Biochemist: The target is the VPS37 C-terminal domain-containing protein from Poaceae, the grass family; the chain shown may be only one domain of it.
Target sequence: EHIYAILVPSLAEAAGIIARLRDKSVDELQRLLKDKESYNAFFNSLDQVKTQNNLRDELRKETLQLARENLEKEQRISELRNQCTIIRTTELAAAEDRLAELERQKDEIMKSYSPAALLDKLQSTMAKLDEESEELHQKFLEKDVDLPTFVQKYKKLRAAHHKCALL
Starting binder, a 63-residue minibinder: MRRRRDDDDELVDIFLEGRDIPALIALREYLKNNGGSEEALRKIDLGLIVLEAIKEIIKKRKQ

Predicted starting complex, target first:
Amino acid sequence: EHIYAILVPSLAEAAGIIARLRDKSVDELQRLLKDKESYNAFFNSLDQVKTQNNLRDELRKETLQLARENLEKEQRISELRNQCTIIRTTELAAAEDRLAELERQKDEIMKSYSPAALLDKLQSTMAKLDEESEELHQKFLEKDVDLPTFVQKYKKLRAAHHKCALL
Amino acid sequence: MRRRRDDDDELVDIFLEGRDIPALIALREYLKNNGGSEEALRKIDLGLIVLEAIKEIIKKRKQ
């Protein structure tokens, strides 16, 4: 493996780095070889390394921020799902109860106002009017009612009966 | 196991702290052959330049 291959992408960078190292004393250079913190401080001070470290740090910060935002959204989604469940169970149940009551009221109305029920009431009314007419006629025959009163009352009963029959 | 780019950067930083030229050369070959980023390889090359330059300057001044 050739040393010049290691230097190829960075000839201008290598020259700048070497110039900085030549400005240091032998003691400083030996400290760079022996002391981990001294070496790291020098290496991280290089513009090329600073740029790469800054990009890494920015990407990590962005990743952490997105992770926090996702956790907050997940919590909000869970809360909204709970609210939807409550609304569905309470409002749907209330609407079902109202529908059942309206259906009961409809059935009660249909029972009371059916054609058969109306006809039965009319026939009952007619039978009652016939009974009253016969009763009035018997009172006239027994002379408990005079002729003018009988005629007036009997005509009213038979007119009401005729009115029911036409329906 | 999925290897991440951040893992490569941490590995490079560990080897750079060791200041071991043969180890850095070995790491460079490993990353080159296993999909290491161009930036990781460049960082290793910068570390090698620094270490080689330090050793050469000290050697020349001790003459």
All the structures here, and every effect on binding we discuss, come out of a structure prediction model, not a laboratory measurement. The first mutant is Ile54→Tyr, in helix 3 of the binder. What does trading a branched aliphatic side chain for a larger aromatic one do?

Structural biologist: It is predicted to weaken binding by a large margin, so the starting design stays the running best. Ile54 packs against four target leucines, Leu21, Leu29, Leu32 and Leu33. In the mutant the binder settles in a different pose, and Tyr54 is left with only a glancing approach to target Glu13. A likely reason is that the larger ring, with its polar hydroxyl, suits this greasy leucine cluster poorly.

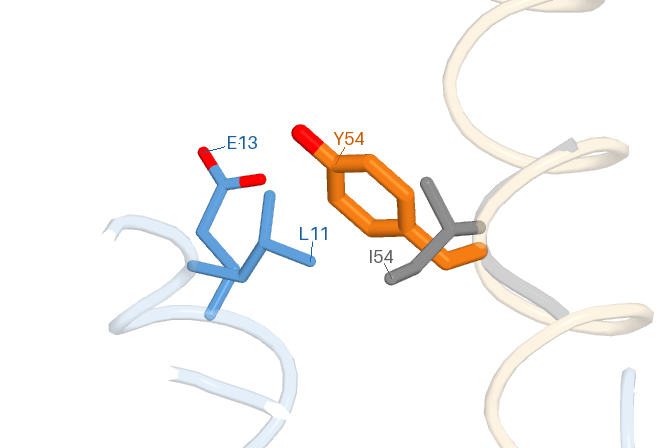
Close-up of Ile54→Tyr, with the old side chain in gray, the new one in orange and target residues Leu11 and Glu13 in blue; the old binder is laid onto the new pose. The close-ups each come from a single predicted structure, whose polar contacts are dashed; the description keeps to bonds found in a majority of the models.

Biochemist: Next is Ile49→Leu, also in helix 3. The two side chains are isomers, differing only in where they branch.

Structural biologist: Predicted binding is essentially unchanged, and the mutation is not carried forward. Ile49 only grazes target Ala14, while Leu49 packs against it more firmly. The extra touch earns nothing visible, perhaps because size and greasiness are the same in both.

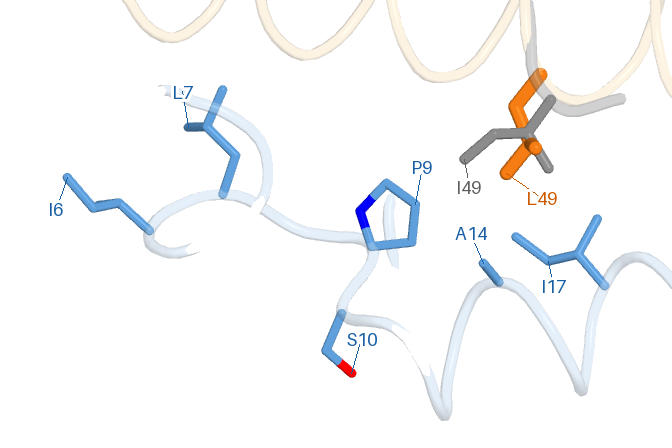
Close-up of Ile49→Leu with target residues Ile6, Leu7, Pro9, Ser10, Ala14 and Ile17.

Biochemist: Now Arg42→Tyr, nearer the start of helix 3. A positive charge goes and an aromatic ring arrives.

Structural biologist: This mutant outperforms the starting design in silico and becomes the running best. Arg42 makes a salt bridge with target Glu13. Tyr42 gives up that charge pairing but still hydrogen-bonds to Glu13, and it also packs on target Leu7, Val8, Pro9 and Gln48. The gain probably reflects the ring covering a largely nonpolar patch that arginine leaves alone, while its hydroxyl keeps a polar link to the glutamate.

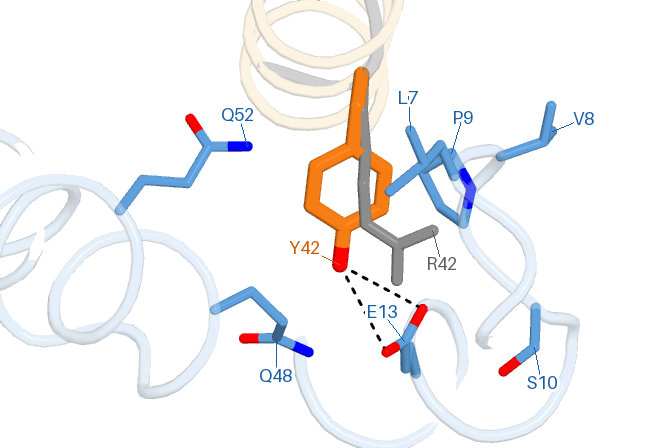
Close-up of Arg42→Tyr with target residues Leu7, Val8, Pro9, Ser10, Glu13, Gln48 and Gln52.

Biochemist: With Tyr42 in place, take Arg61→Lys, near the C-terminal end of helix 3. The charge is kept, but the head group is smaller.

Structural biologist: The modelled interaction is about as strong as before, so Arg61 stays. Both side chains hydrogen-bond to the backbone of target Arg22 and Lys24 and pack on target Val26. With the same contacts and the same charge, a level result is no surprise.

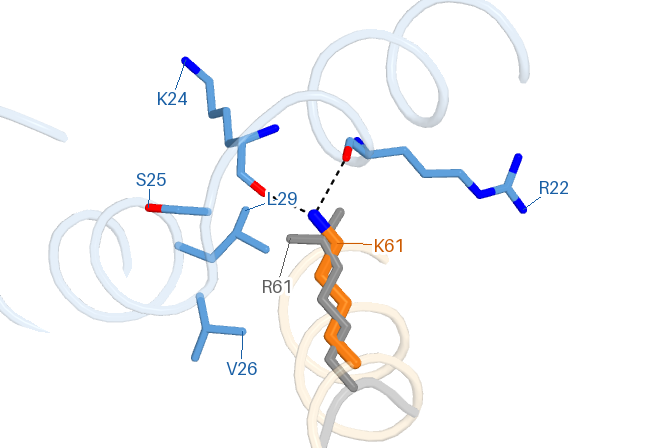
Close-up of Arg61→Lys with target residues Arg22, Lys24, Ser25, Val26 and Leu29.

Biochemist: The next mutant carries two mutations, Arg19→Trp + Asp45→Met. Position 19 is in a loop after helix 1, and position 45 is in helix 3. Both swap a charged residue for a large hydrophobic one.

Structural biologist: Together they are expected to reduce affinity severely, and the running best stands. Arg19 hydrogen-bonds to the backbone of target Leu33 and packs on Leu33, Lys36 and Tyr39. Trp19 loses the hydrogen bond but touches more of the target, from Leu32 through Lys36 plus Tyr39. Met45 packs on target Val8 and Pro9, where Asp45 reaches only Pro9. Elsewhere, binder Glu17 loses its salt bridge with target Lys36 and its packing on Asn40. Losing polar partners may outweigh the added surface, but the pair was never split, so neither mutation can be blamed alone.

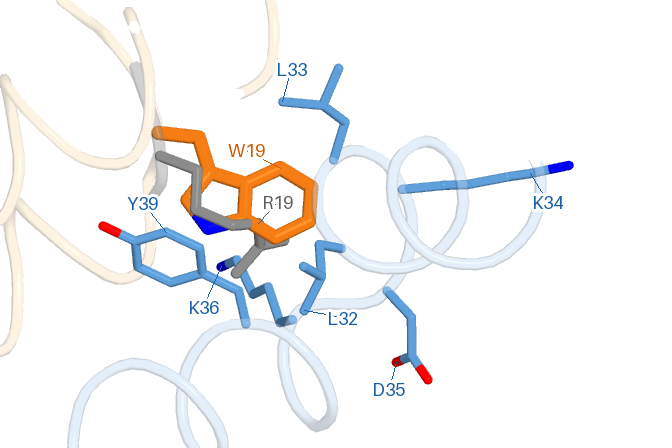
Close-up of Arg19→Trp with target residues Leu32, Leu33, Lys34, Asp35, Lys36 and Tyr39.

Biochemist: Back to position 61 with Arg61→Ser, which removes the charge and most of the length.

Structural biologist: Predicted binding holds level, and the running best is kept. Ser61 has no hydrogen bond to the target backbone and hardly reaches Val26. The Glu17 salt bridge with target Lys36 disappears as well, while binder Glu39 gains packing on target Leu7. The likeliest reading is that Arg61's contacts, at the edge of the interface, contribute little in the model.

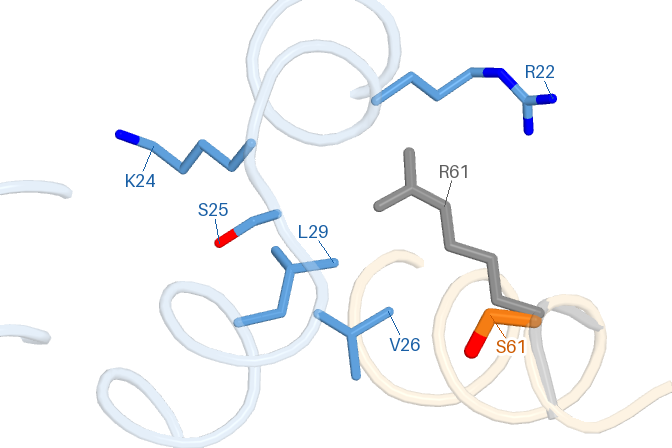
Close-up of Arg61→Ser with target residues Arg22, Lys24, Ser25, Val26 and Leu29.

Biochemist: And Arg61→Asn, which is polar and uncharged but a little longer than serine?

Structural biologist: Again there is no real change in silico, and Arg61 remains. Asn61 keeps the packing on target Val26 but not the hydrogen bonds to the Arg22 and Lys24 backbone. Lysine, serine and asparagine all come out level here, which suggests that neither the charge nor those hydrogen bonds are essential.

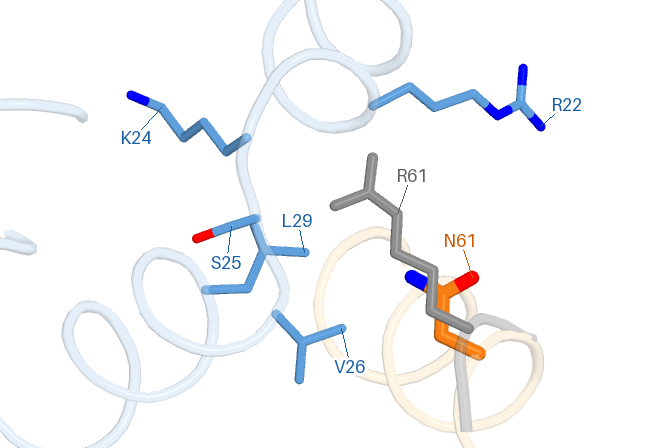
Close-up of Arg61→Asn with target residues Arg22, Lys24, Ser25, Val26 and Leu29.

Biochemist: Turn to helix 1 and Leu16→Tyr, an aliphatic residue replaced by a bulkier aromatic one.

Structural biologist: It underperforms the running best in silico, so Leu16 stays. The contacts don't explain why. Leu16 packs on target Phe43, whereas Tyr16 packs on both Phe43 and Tyr39 and hydrogen-bonds to Tyr39. The one listed loss is Glu17's packing on target Asn40. Perhaps the bulkier side chain carries a cost that a list of contacts doesn't show.

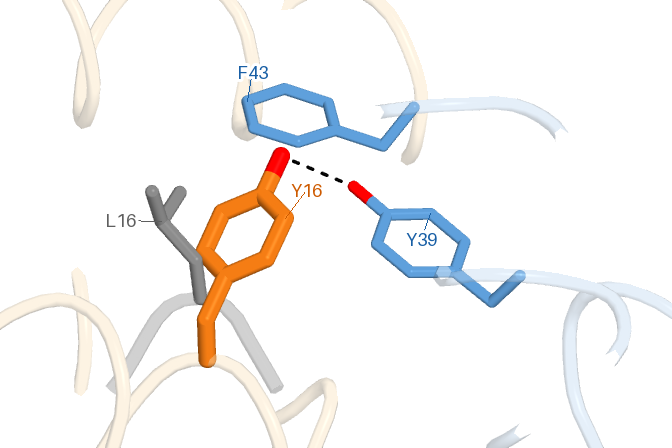
Close-up of Leu16→Tyr with target residues Tyr39 and Phe43.

Biochemist: Position 49 returns with Ile49→Pro, a proline well inside helix 3.

Structural biologist: The predicted loss is large, and the mutation is dropped. In the running best, Ile49 packs on target Pro9 and Ala14. With Pro49, the model no longer places the binder with any confidence, so there are no contacts to compare. Proline has no backbone N–H to give to a helix, so a disrupted helix 3 is the probable cause.

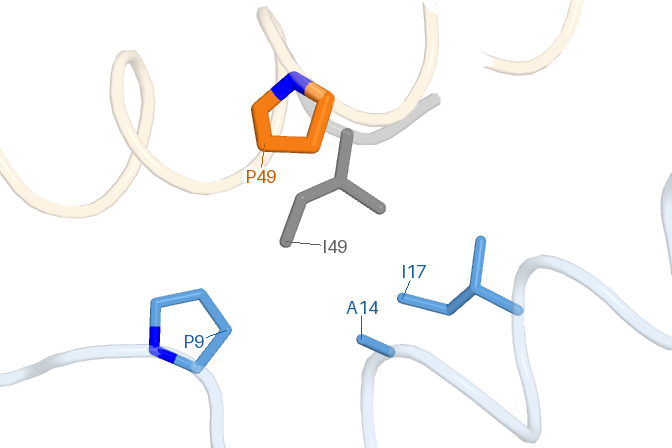
Close-up of Ile49→Pro with target residues Pro9, Ala14 and Ile17.

Biochemist: Another pair: Leu16→Ile + Lys55→Tyr. The first is a subtle change of shape in helix 1; the second replaces a charge with an aromatic ring in helix 3.

Structural biologist: This double mutant is predicted to strengthen binding and becomes the new running best, with Tyr42 retained. Ile16 packs on target Tyr39 as well as Phe43, where Leu16 has only Phe43. Lys55 just brushes target Leu33, but Tyr55 packs on it. Binder Val50 also picks up packing on Tyr39. Better cover of nonpolar target surface is a reasonable explanation, though the credit can't be divided between the two mutations.

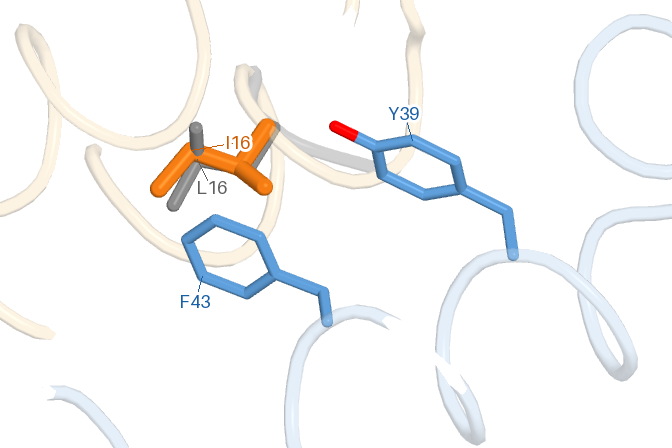
Close-up of Leu16→Ile with target residues Tyr39 and Phe43.

Biochemist: On that background, consider Val50→Pro, in the middle of helix 3.

Structural biologist: The modelled interaction gets weaker, and Val50 is kept. Val50 packs on target Tyr39, Phe42 and Phe43. Pro50 keeps the first two and swaps Phe43 for Ile17, and a few hydrogen bonds even appear nearby: binder Gly47's backbone to Tyr39, and Arg19 to the backbone of target Lys34. Contacts alone wouldn't predict a loss, so strain from proline within the helix is the more plausible culprit.

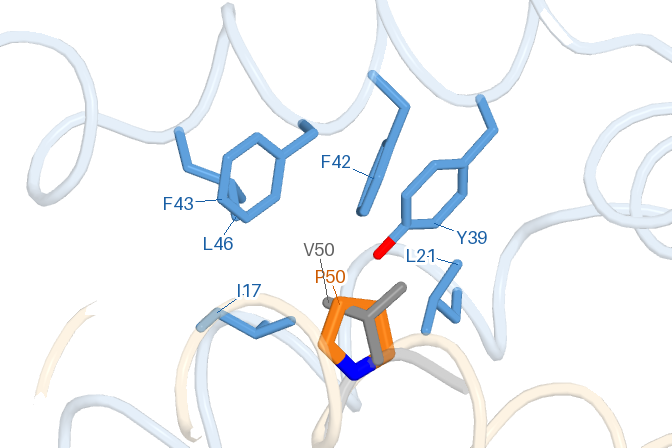
Close-up of Val50→Pro with target residues Ile17, Leu21, Tyr39, Phe42, Phe43 and Leu46.

Biochemist: Now Glu38→Pro + Glu39→Gln, side by side near the start of helix 3. Both remove a negative charge.

Structural biologist: Predicted binding stays where it was, and neither mutation is adopted. Glu38 lies loosely near target Tyr4, Ala5 and Leu7; Pro38 packs on Leu7. Residue 39 hydrogen-bonds to target Gln52 through its backbone, and that bond survives the change of side chain, with Gln39 also packing on Gln52.

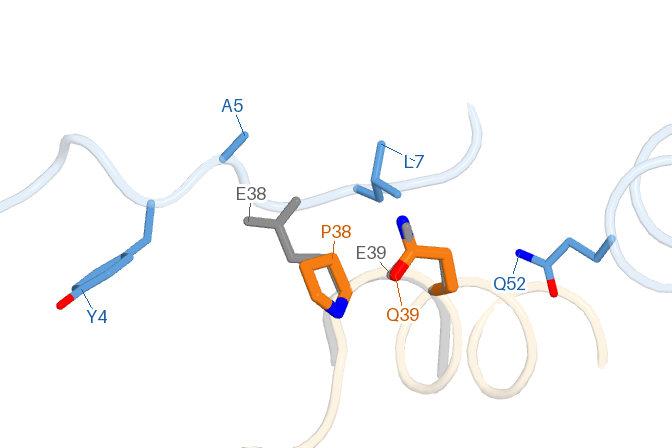
Close-up of Glu38→Pro + Glu39→Gln with target residues Tyr4, Ala5, Leu7 and Gln52.

Biochemist: Arg5→Pro sits near the N-terminus, in helix 1.

Structural biologist: It makes no appreciable difference in silico, and Arg5 stays. Neither side chain has a steady contact with the target, which fits the flat result.

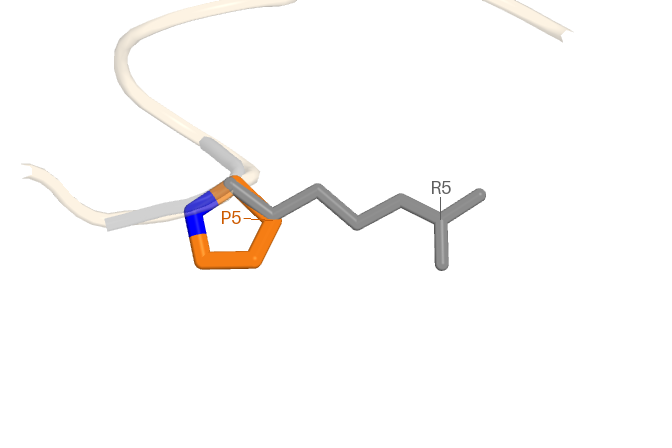
Close-up of Arg5→Pro, where no target residue is close enough to be drawn.

Biochemist: Glu39→Gln comes back with a different partner, Lys62→Gln, close to the C-terminus.

Structural biologist: Affinity is expected to stay about the same, so the running best is unaltered. This time the backbone hydrogen bond from residue 39 to target Gln52 is absent, and Gln39 only skims Leu7 and Gln52. Binder Tyr42 gains packing on Gln52, which may compensate. Residue 62 is peripheral either way, lying loosely near target Gln30, and as glutamine near Val26 too.

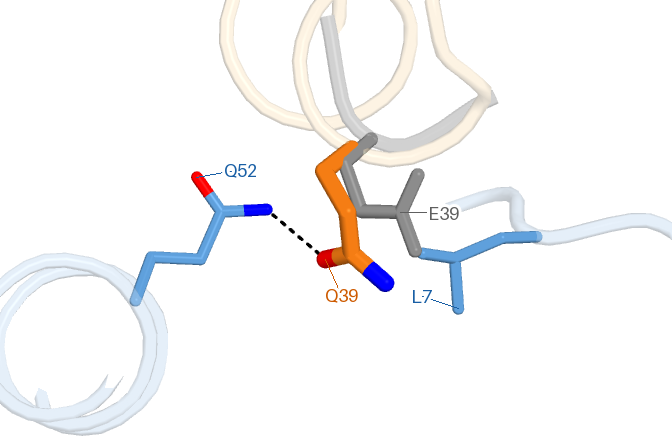
Close-up of Glu39→Gln with target residues Leu7 and Gln52.

Biochemist: In helix 1, Glu17→Ser exchanges a charged side chain for a small polar one.

Structural biologist: The prediction barely moves, and Glu17 is retained. Glu17 forms a salt bridge with target Lys36 and packs on Lys36 and Asn40. Ser17 loses the salt bridge, still packs on Lys36 and hydrogen-bonds to Asn40. That new bond may help offset the lost charge pairing.

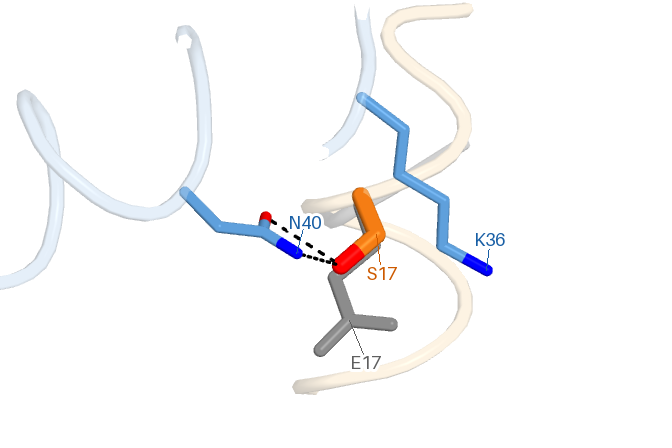
Close-up of Glu17→Ser with target residues Lys36 and Asn40.

Biochemist: Finally, Glu38→Pro on its own.

Structural biologist: It too is level with the running best and isn't carried forward. Pro38 stays loosely near target Ala5 and Leu7, much as Glu38 does. Proline seems tolerable here, probably because the first turn of a helix depends less on backbone N–H groups than its middle.

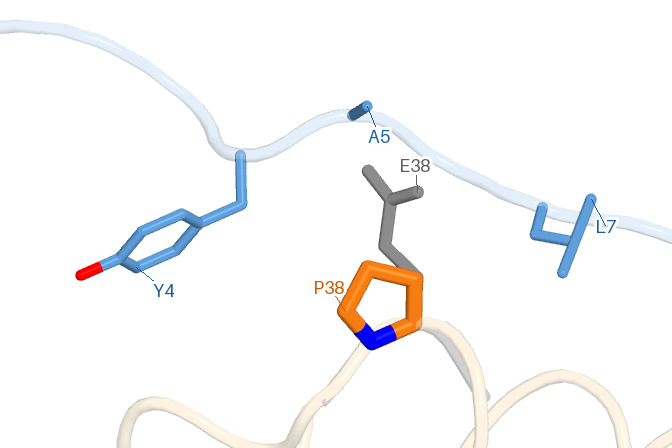
Close-up of Glu38→Pro with target residues Tyr4, Ala5 and Leu7.

Biochemist: So which design comes out on top?

Structural biologist: The one carrying Arg42→Tyr, Leu16→Ile and Lys55→Tyr. It outperforms the starting design by a large margin in silico, with a confidently predicted interface.
Final binder sequence: MRRRRDDDDELVDIFIEGRDIPALIALREYLKNNGGSEEALYKIDLGLIVLEAIYEIIKKRKQ

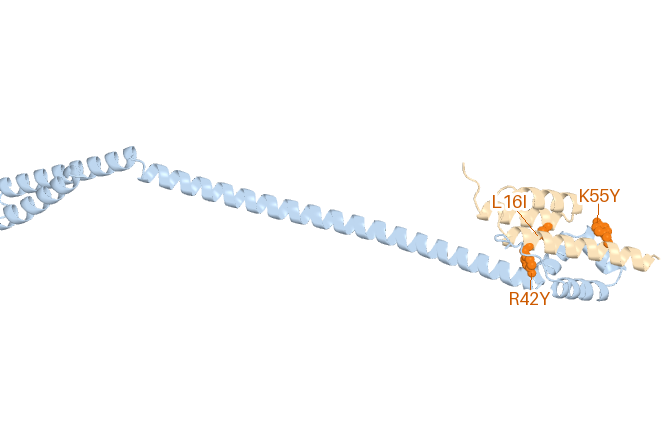
The whole final complex, with the target in pale blue, the binder in pale orange and the side chains that differ from the start as orange spheres.

Biochemist: What does this target want from a binder?

Structural biologist: The predictions favor a mostly nonpolar helix 3 face. At 54, they favor isoleucine among the target leucines over tyrosine. At 49, isoleucine and leucine serve equally, and at 50 valine beats proline. Position 42 suits tyrosine, which combines an aromatic face for Leu7, Val8 and Pro9 with a polar link to Glu13. In helix 1, position 16 favors a compact aliphatic residue against Tyr39 and Phe43. Isoleucine there and tyrosine at 55 look good together, but their separate worth is unknown.

Biochemist: And what should a designer avoid?

Structural biologist: Proline in the middle of helix 3, and a bulky aromatic at 54 or 16. Replacing Arg19 and Asp45 together with large hydrophobics is also disfavored, though which one does the harm is unresolved. Positions 5, 17, 38 and 61 tolerate the changes tried, as do 39 and 62 in the combinations tested, so they offer room to adjust other properties. More contacts don't guarantee a better prediction: Tyr16 adds some and still loses.